# Editing a minibinder against a cupin domain protein

The target is a cupin domain-containing protein from Actinomycetes.

Target sequence: MVGSPTADDSTGVVVRRPGEGAATWAMGSLFEHLVGAEETDGLLGVSLVTQPPGIATPLHRHTHEAEAFLVLEGHVSYRAGDETYELDDGCFIWLPRSVPHAFRIRGTSPARFVAFTAPGGLMGLYDEVGIPARERRLPGADGLAPEEELPRWGEVGPRYGLEVVGPGIPE

Starting binder sequence: MDDMSDFQLWVFFIKLRQLIVQMKQNGSEKTEKRLKKMLKQFKKDVKDSNEDFLKMYDELLKMLQQ

This is the structural model for those sequences.
């Protein structure tokens, strides 16, 4: 395993080169973990996320974490509070704890973005509901079937403080 | 049939969108039959009082027709 789960070298510095670290398939998406709560004393979690066009969420909120996203590539419609923002390459959004938000991946190619959570820990949700990625690409037919993944979300999701509070962004 | 939470319905919607895309890219009778079964299940799990999820169901149907 590239990222040390409990390892603490003499400085605690973590470096991730392309292809290093744990990777997870969940929600039809690829999560490549850069640094987690265990490595940051709970301060921060950071993952590189790839999501296919058409991924759309309802309006939801996280009661345990604030989040931030830095778009590396793609176009994401992002609703936060009563506003909707169109974010593309280089755009950044900060979402305070419990602020309702929704997003929809636009365009014809996947979006890639860096996801930050503060405090760390939210990315553990995806690891619990998902499976280790077989390759560093989006899952296809080799990802979890809905019948396998949905029960995991029902059991695990509430422990991470996730709440659906309204509609998502229309097509 | 277990009642699905709103959170589970959200994930179900995401997974159904992905199945529709997969069916359109390399659809088979097996893939289509599975998808139709799951769309019926999603509709059953959406309660009449939750118009947001009913709109999500309508979106899936429109997507399938494209």

Every structure and change in binding described here is computed, not measured.

## Step 1: Met4Gly/Phe53Met

Met4Gly/Phe53Met is predicted to impair binding severely. In the starting binder, Met4 on helix 1 rests against the target's Leu150, while Phe53 on helix 3 has no consistent partner. The variant cannot be placed reliably on the target. Glycine removes a hydrophobic side chain and tends to loosen helices, but either edit could be responsible. The starting design remains the current lead.

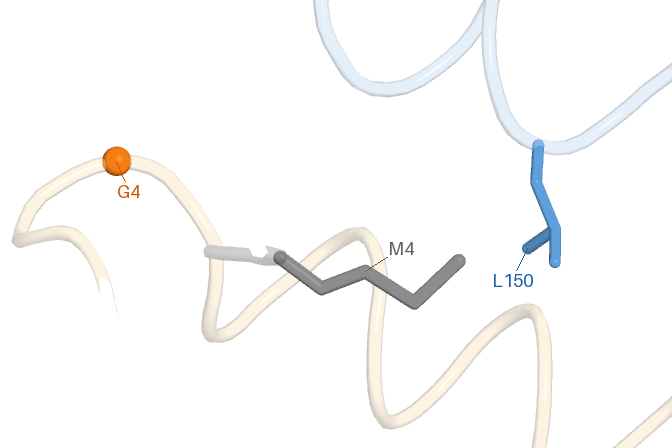
Met4Gly beside target Leu150, overlaid on the earlier pose, with the old side chain gray, the new residue orange and the target blue. Here and below, any dashes link polar atoms that lie close in one sampled model; a bond that most other predictions lack is treated as absent in the text.

## Step 2: Asp52Tyr

Asp52Tyr leaves predicted affinity about the same. On binder helix 3, aspartate touches the target's Pro167, and the larger tyrosine also reaches Gly166. Elsewhere, binder Met38 loses contact with target Glu147. The ring brings no clear net benefit and is not kept.

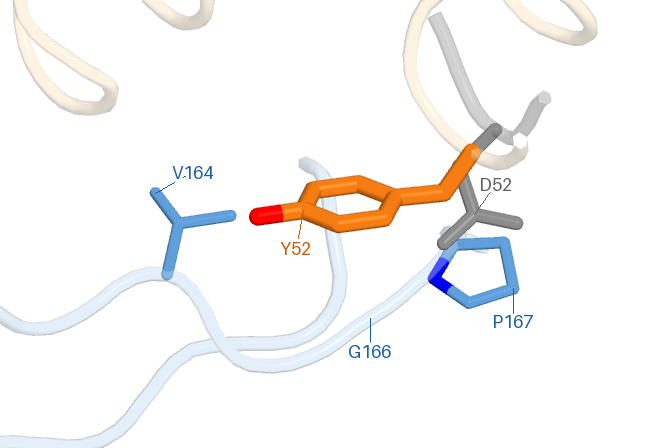
Asp52Tyr with target Val164, Gly166 and Pro167.

## Step 3: Phe12Trp/Met38Glu

Phe12Trp/Met38Glu gives a large predicted loss and is discarded. Binder Phe12 lies against the target's Pro146 and Leu150, and Met38, on binder helix 2, against target Pro146 and Glu147. The variant's placement is uncertain. A bulkier ring may crowd this helical patch, though its effect cannot be separated from that of the new charge.

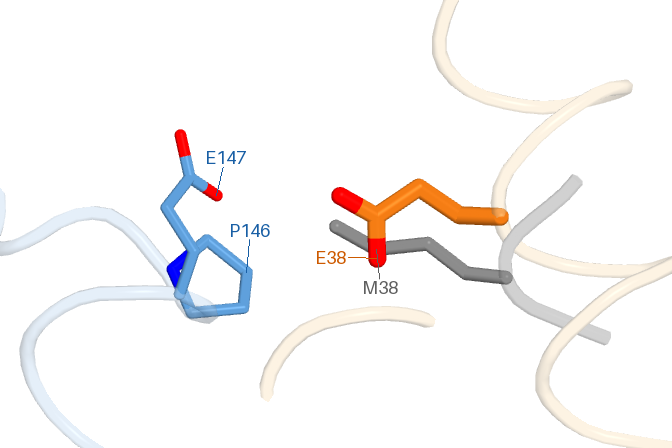
Met38Glu with target Pro146 and Glu147.

## Step 4: Asp6Ala

With Asp6Ala, the modelled interaction gets much weaker. Binder Asp6 touches the target's Val164, and with alanine no dependable bound arrangement emerges. That contact hardly explains so large an effect. Aspartate stays, and its negative charge may help stabilize the beginning of helix 1.

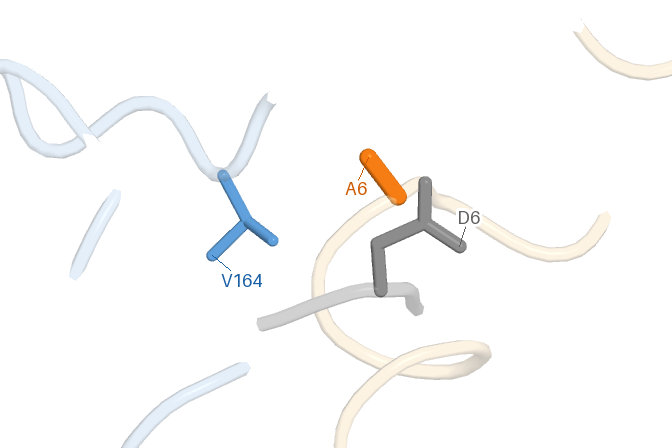
Asp6Ala with target Val164.

## Step 5: Leu19Glu

Predicted affinity decreases sharply with Leu19Glu. Leu19, on binder helix 1, only grazes the target's Pro146, yet the variant has no well-defined position on the target. A charge may be costly here, or leucine may support the binder's own fold. The edit is dropped.

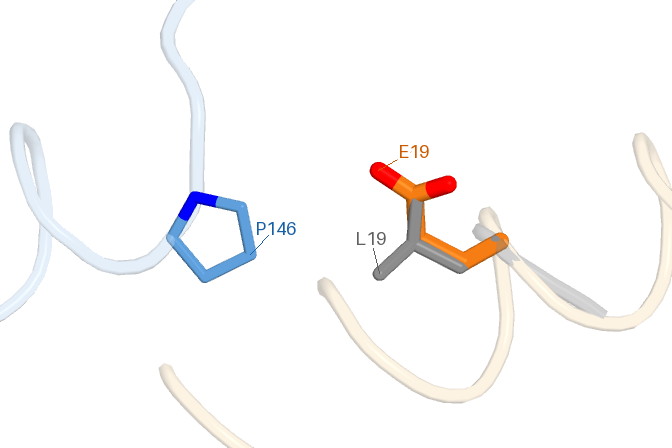
Leu19Glu near target Pro146, overlaid on the earlier pose.

## Step 6: Trp10Tyr/Asp52Gly

Trp10Tyr/Asp52Gly is predicted to impair binding greatly, so the current lead stands. Binder Trp10 covers the target's Thr57, Pro58 and His60, and binder Asp52 meets target Pro167. The new complex is too uncertain to interpret. Tyrosine offers less surface and glycine may unsettle helix 3, so both are plausible causes.

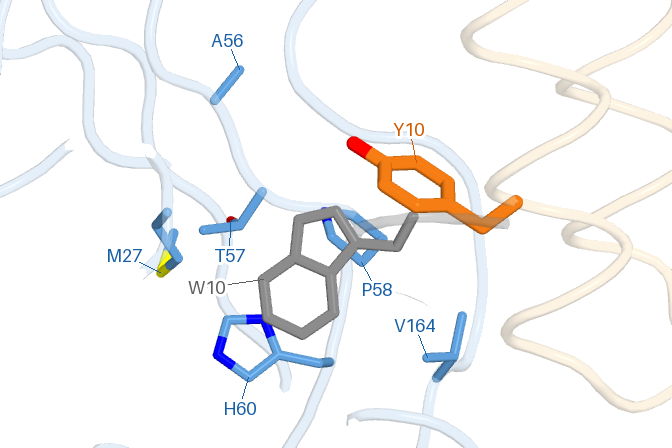
Trp10Tyr with target Ala56, Thr57, Pro58 and His60.

## Step 7: Ile14Asn

Ile14Asn is predicted to improve binding. On binder helix 1, isoleucine leans on the target's Met27, whereas asparagine lies against Ile55 and hydrogen-bonds to the backbone of Ala56. An exposed strand backbone suits a small amide, which probably explains the benefit.

Nearby rings adjust too: binder Phe7 exchanges target Gly157 for Pro58 and His60, while binder Trp10 exchanges target His60 for Ala56. This variant becomes the current lead.

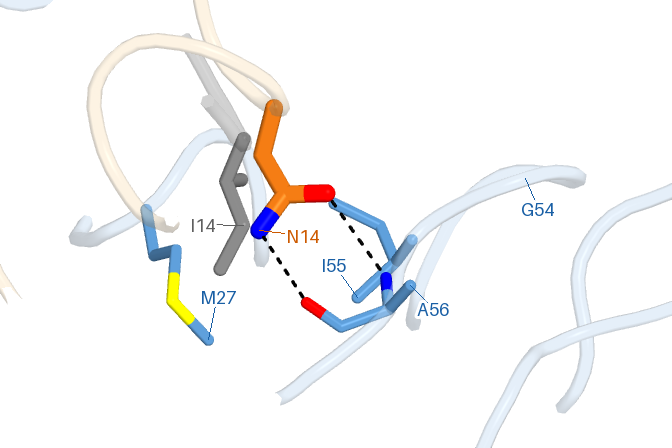
Ile14Asn with target Met27, Gly54, Ile55 and Ala56.

## Step 8: Phe13Leu/Glu59Ala

A large predicted loss follows Phe13Leu/Glu59Ala, and neither edit is kept. Binder Phe13 only brushes the target's Gly54, Ala56 and Arg104. Glu59, on binder helix 3, forms a salt bridge with that arginine, despite lying near the target's like-charged Glu171. The variant finds no convincing placement, perhaps because the bridge is gone or because Phe13 helps brace the binder.

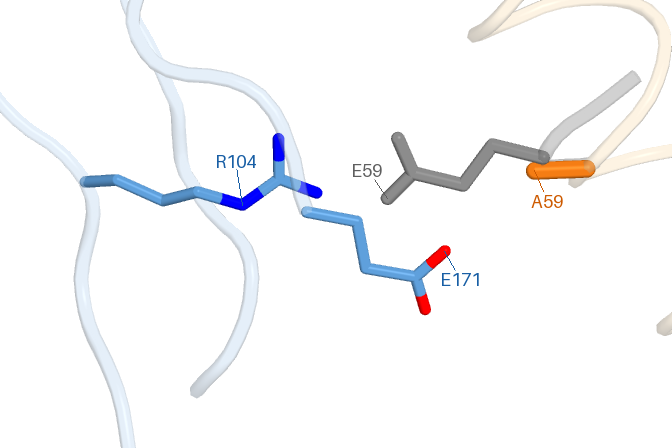
Glu59Ala with target Arg104 and Glu171, overlaid on the earlier pose.

## Step 9: Asp6Met

Asp6Met makes the modelled interaction weaker and is set aside. Both side chains touch the target's Val164, so the contacts do not explain the difference. Since alanine also fares poorly, aspartate's charge or polarity seems more useful here than hydrophobic surface.

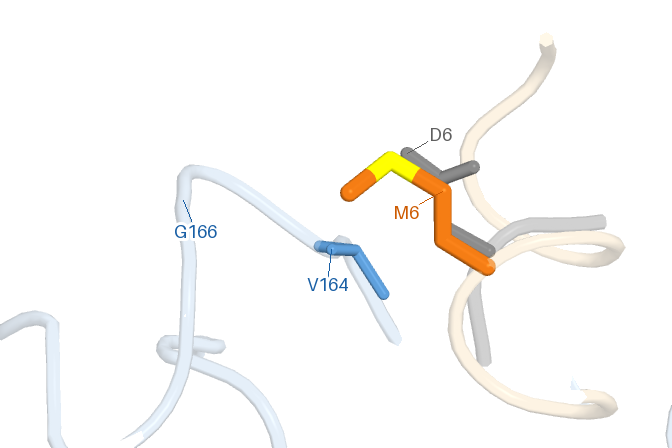
Asp6Met with target Val164 and Gly166.

## Step 10: Gln41Lys

Predicted binding is essentially unchanged by Gln41Lys. Neither residue at this position on binder helix 2 engages the target consistently, so the added charge has no evident partner. The current lead keeps glutamine.

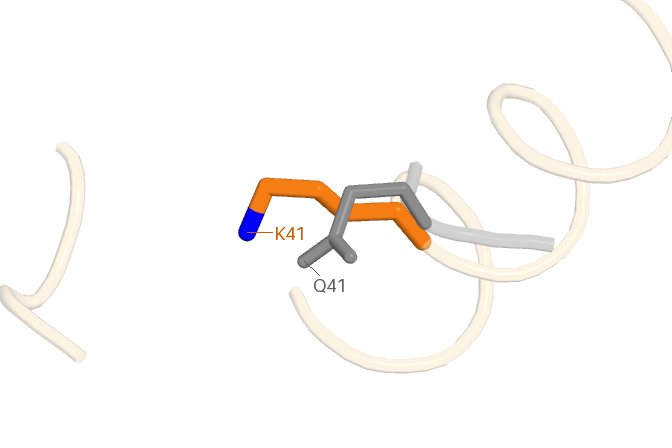
Gln41Lys, with no target residue near enough to draw.

## Step 11: Gln8Leu/Arg34Gln

Gln8Leu/Arg34Gln decreases predicted affinity steeply. Binder Gln8 hydrogen-bonds to the backbone of target Leu150 and touches Trp153 and Gly154, while binder Arg34 forms a salt bridge with target Glu147. Leucine's side chain cannot make that bond, and glutamine lacks the charge. Either may matter, but the variant yields no trustworthy complex to inspect, and the pair is dropped.

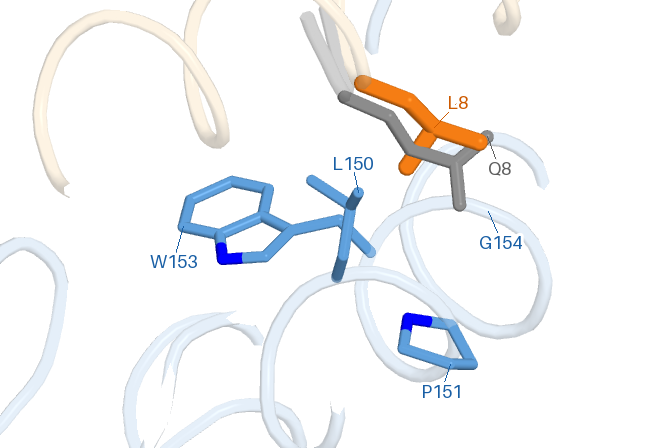
Gln8Leu with target Leu150, Pro151, Trp153 and Gly154.

## Step 12: Lys15Met/Met38Glu

With Lys15Met/Met38Glu, the modelled interaction gets stronger. Binder Lys15 hydrogen-bonds to the target's Leu144 backbone, touches Pro146 and forms a salt bridge with Glu149. Methionine gives up the polar links but nestles among target Met27, Pro146 and Glu149. Binder Glu38 preserves its predecessor's contact with Pro146, although it brings a like charge near target Glu147.

Elsewhere, binder Arg17 gains a hydrogen bond to the target's Pro53 backbone, and binder Gln18 reaches target Pro52 and Leu138. Binder Asp6 parts from target Val164, and binder Gln8 from target Trp153 and Gly154. Methionine may be easier to bury than lysine, but neither edit is tested alone. Both enter the current lead.

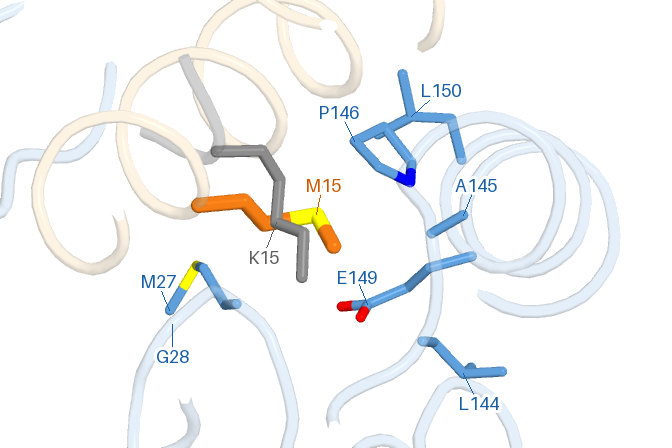
Lys15Met with target Met27, Leu144, Pro146 and Glu149.

## Step 13: Phe7Val/Lys37Ala

Phe7Val/Lys37Ala produces a large predicted loss. In the current lead, Phe7 sits among the target's Pro58, His60, Trp153, Leu162 and Val164, and binder Lys37 pairs with target Glu147 in a salt bridge. Neither replacement keeps a stable contact, and the binder shifts position. Removing a hydrophobic anchor and a charge pair together probably costs too much, and the edits are discarded.

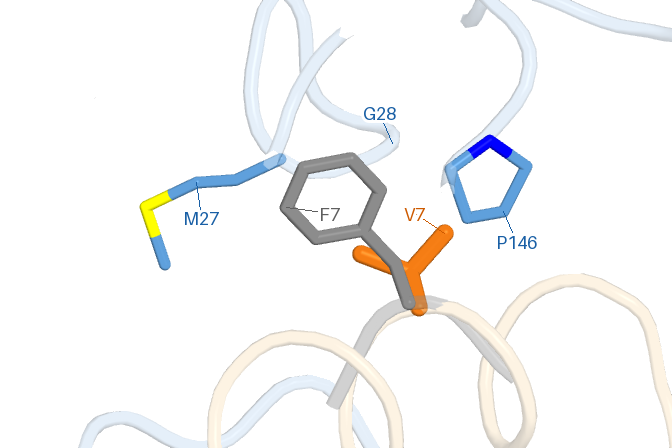
Phe7Val with target Met27, Gly28 and Pro146, the old binder overlaid on the new pose.

## Step 14: Met4His/Val11Ala

Met4His/Val11Ala is predicted to impair binding and is not retained. Binder Met4 now touches the target's Gly154, Pro158 and Leu162, whereas histidine finds no lasting partner. Binder Val11 meets target Met27, Leu150 and Trp153, of which alanine reaches only Trp153. Both edits thin the hydrophobic face of helix 1, the likely cause.

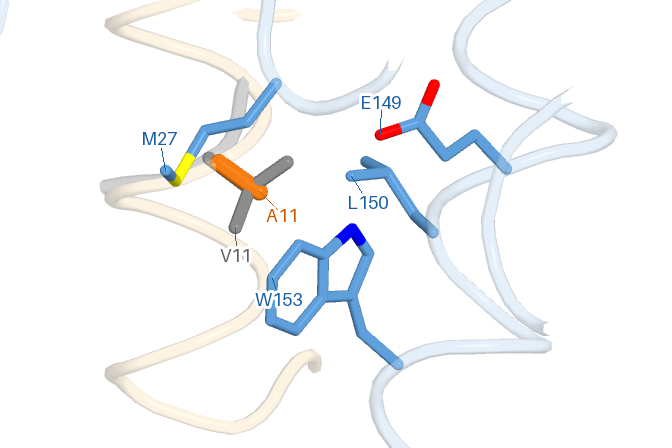
Val11Ala with target Met27, Glu149, Leu150 and Trp153.

## Step 15: Arg34Tyr/Glu38Gln

Predicted affinity decreases with Arg34Tyr/Glu38Gln. Binder Arg34 now hydrogen-bonds to the target's loop backbone at Ala141 and Gly143, while tyrosine merely skims Ala145, Pro146 and Glu147. Binder Gln38 replaces a like-charge encounter with a hydrogen bond to Glu147, but binder Lys37 loses its salt bridge to that residue. The lost links apparently outweigh the new one, and the current lead stays.

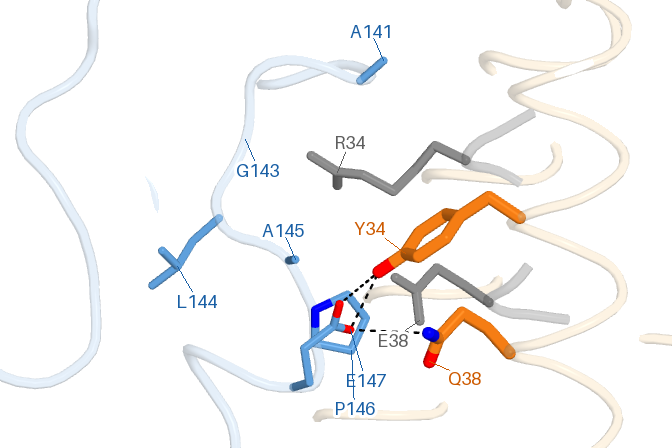
Arg34Tyr/Glu38Gln with target Ala141, Gly143, Ala145, Pro146 and Glu147.

## Step 16: Gln18Ser/Val21Tyr

Gln18Ser/Val21Tyr brings a predicted gain. Binder Gln18 touches the target's Gly28, Pro52, Leu138 and Pro139, hydrogen-bonding to the Pro139 backbone. Serine covers less surface but bonds to the backbones of both Gly28 and Pro139. One helical turn along, binder Val21 scarcely reaches target Pro52, whereas tyrosine spreads over Pro52, Pro53, Pro110 and Leu138.

Binder Leu19 also picks up target Gly140, while binder Arg17 loses its bond to Pro53. Aromatic rings sit well against prolines, and the small serine may leave room for this one, so the benefit could be shared. The pair joins the current lead.

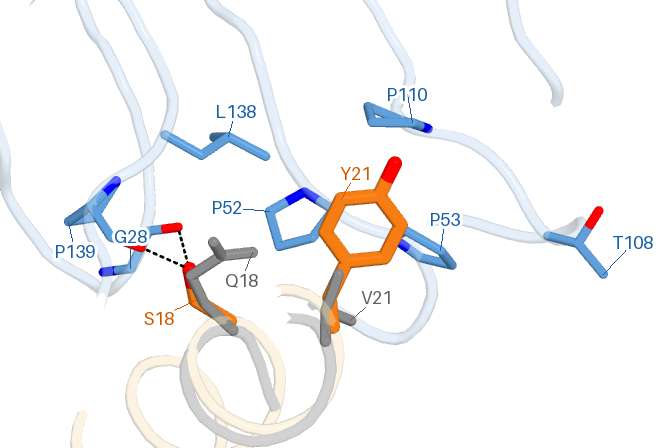
Gln18Ser/Val21Tyr with target Gly28, Pro52, Pro53, Pro110, Leu138 and Pro139.

## Step 17: Phe7Leu

Phe7Leu makes little difference to predicted affinity. Leucine retains the target's Trp153, Leu162 and Val164 but misses Pro58 and His60, and binder Met4 and Gln8 also shed contacts. A sizeable aliphatic side chain seems sufficient here, but without an advantage it is not adopted.

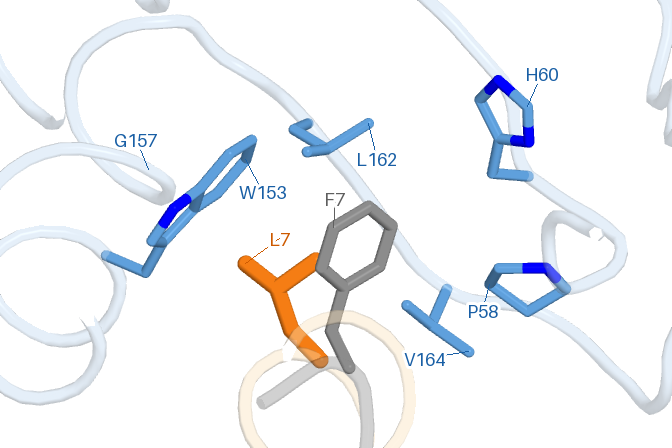
Phe7Leu with target Pro58, His60, Trp153, Gly157, Leu162 and Val164.

## Step 18: Phe7Leu/Asp52Tyr

The modelled interaction holds roughly steady with Phe7Leu/Asp52Tyr. Leucine again gives up the target's Pro58 and His60, while tyrosine settles against Pro167, which aspartate now only grazes. Among other adjustments, binder Trp10 reaches Pro167 and binder Arg17 loses its hydrogen bond to the target's Gly54 backbone. The edits appear neutral together, as they do separately, and neither is kept.

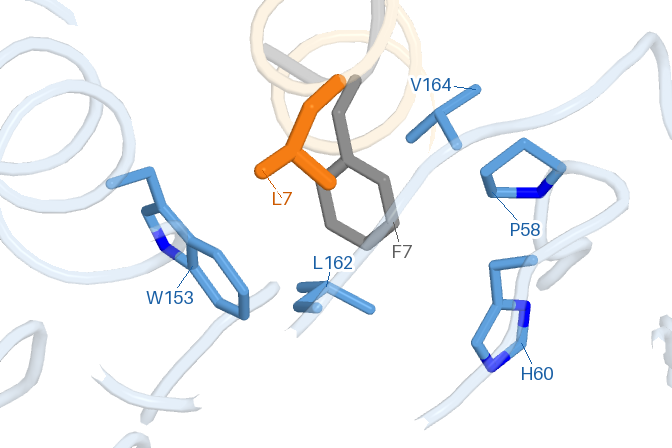
Phe7Leu with target Pro58, His60, Trp153, Leu162 and Val164.

## Step 19: Asn14Met/Met15Gln

Asn14Met/Met15Gln gives no clear predicted gain or loss. At binder position 14, methionine keeps the target's Met27 and Ile55 and adds Thr57, but forfeits the bond to Ala56. At position 15, glutamine leaves target Met27, keeps Pro146 and hydrogen-bonds to Glu149 and the Leu144 backbone. Binder Gln8 and Arg17 lose their bonds to the target backbone. These exchanges may cancel out, and the current lead is unchanged.

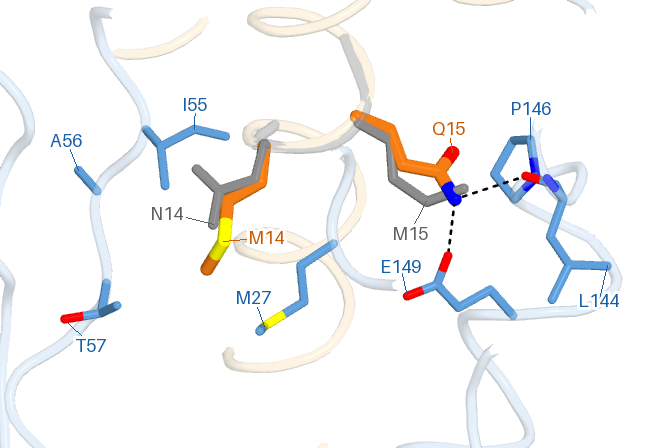
Asn14Met/Met15Gln with target Met27, Ile55, Ala56, Thr57, Leu144, Pro146 and Glu149.

## The design with Ile14Asn/Lys15Met/Gln18Ser/Val21Tyr/Met38Glu

The best design overall comes from step 16 and also carries the edits of steps 7 and 12. Its predicted binding is far stronger than that of the starting design, and its interface is modelled with confidence.

Final binder sequence: MDDMSDFQLWVFFNMLRSLIYQMKQNGSEKTEKRLKKELKQFKKDVKDSNEDFLKMYDELLKMLQQ

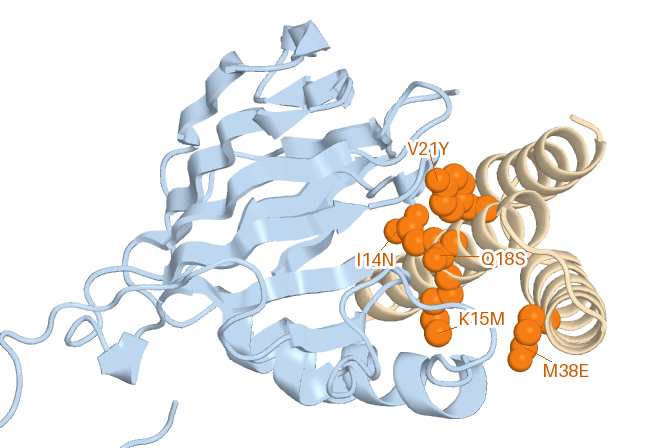
The whole final complex, with the target pale blue, the binder pale orange and the side chains that differ from the start as orange spheres.

## What this target wants from a binder

The predictions favor a hydrophobic face on binder helix 1, built from Met4, Phe7, Trp10, Val11, Phe12 and Met15, with leucine an acceptable alternative at position 7. Further along, they favor small polar side chains that reach the target's backbone, Asn14 and Ser18, together with an aromatic Tyr21 against its proline-rich loops. Positions 14 and 15 can swap polar and hydrophobic roles as a pair.

The favored designs also use charge on the other helices: binder Arg34 holds the backbone of the target loop around Ala141, binder Lys37 pairs with target Glu147, and binder Glu59 with target Arg104. The evidence for each comes from paired edits.

The clearest things to avoid in the binder are alanine or methionine in place of Asp6 and glutamate in place of Leu19, even though both positions make little target contact. Combinations that cut hydrophobic anchors down to short side chains or remove the charged links also bring predicted losses, while lysine at position 41 or tyrosine at 52 offers no predicted benefit.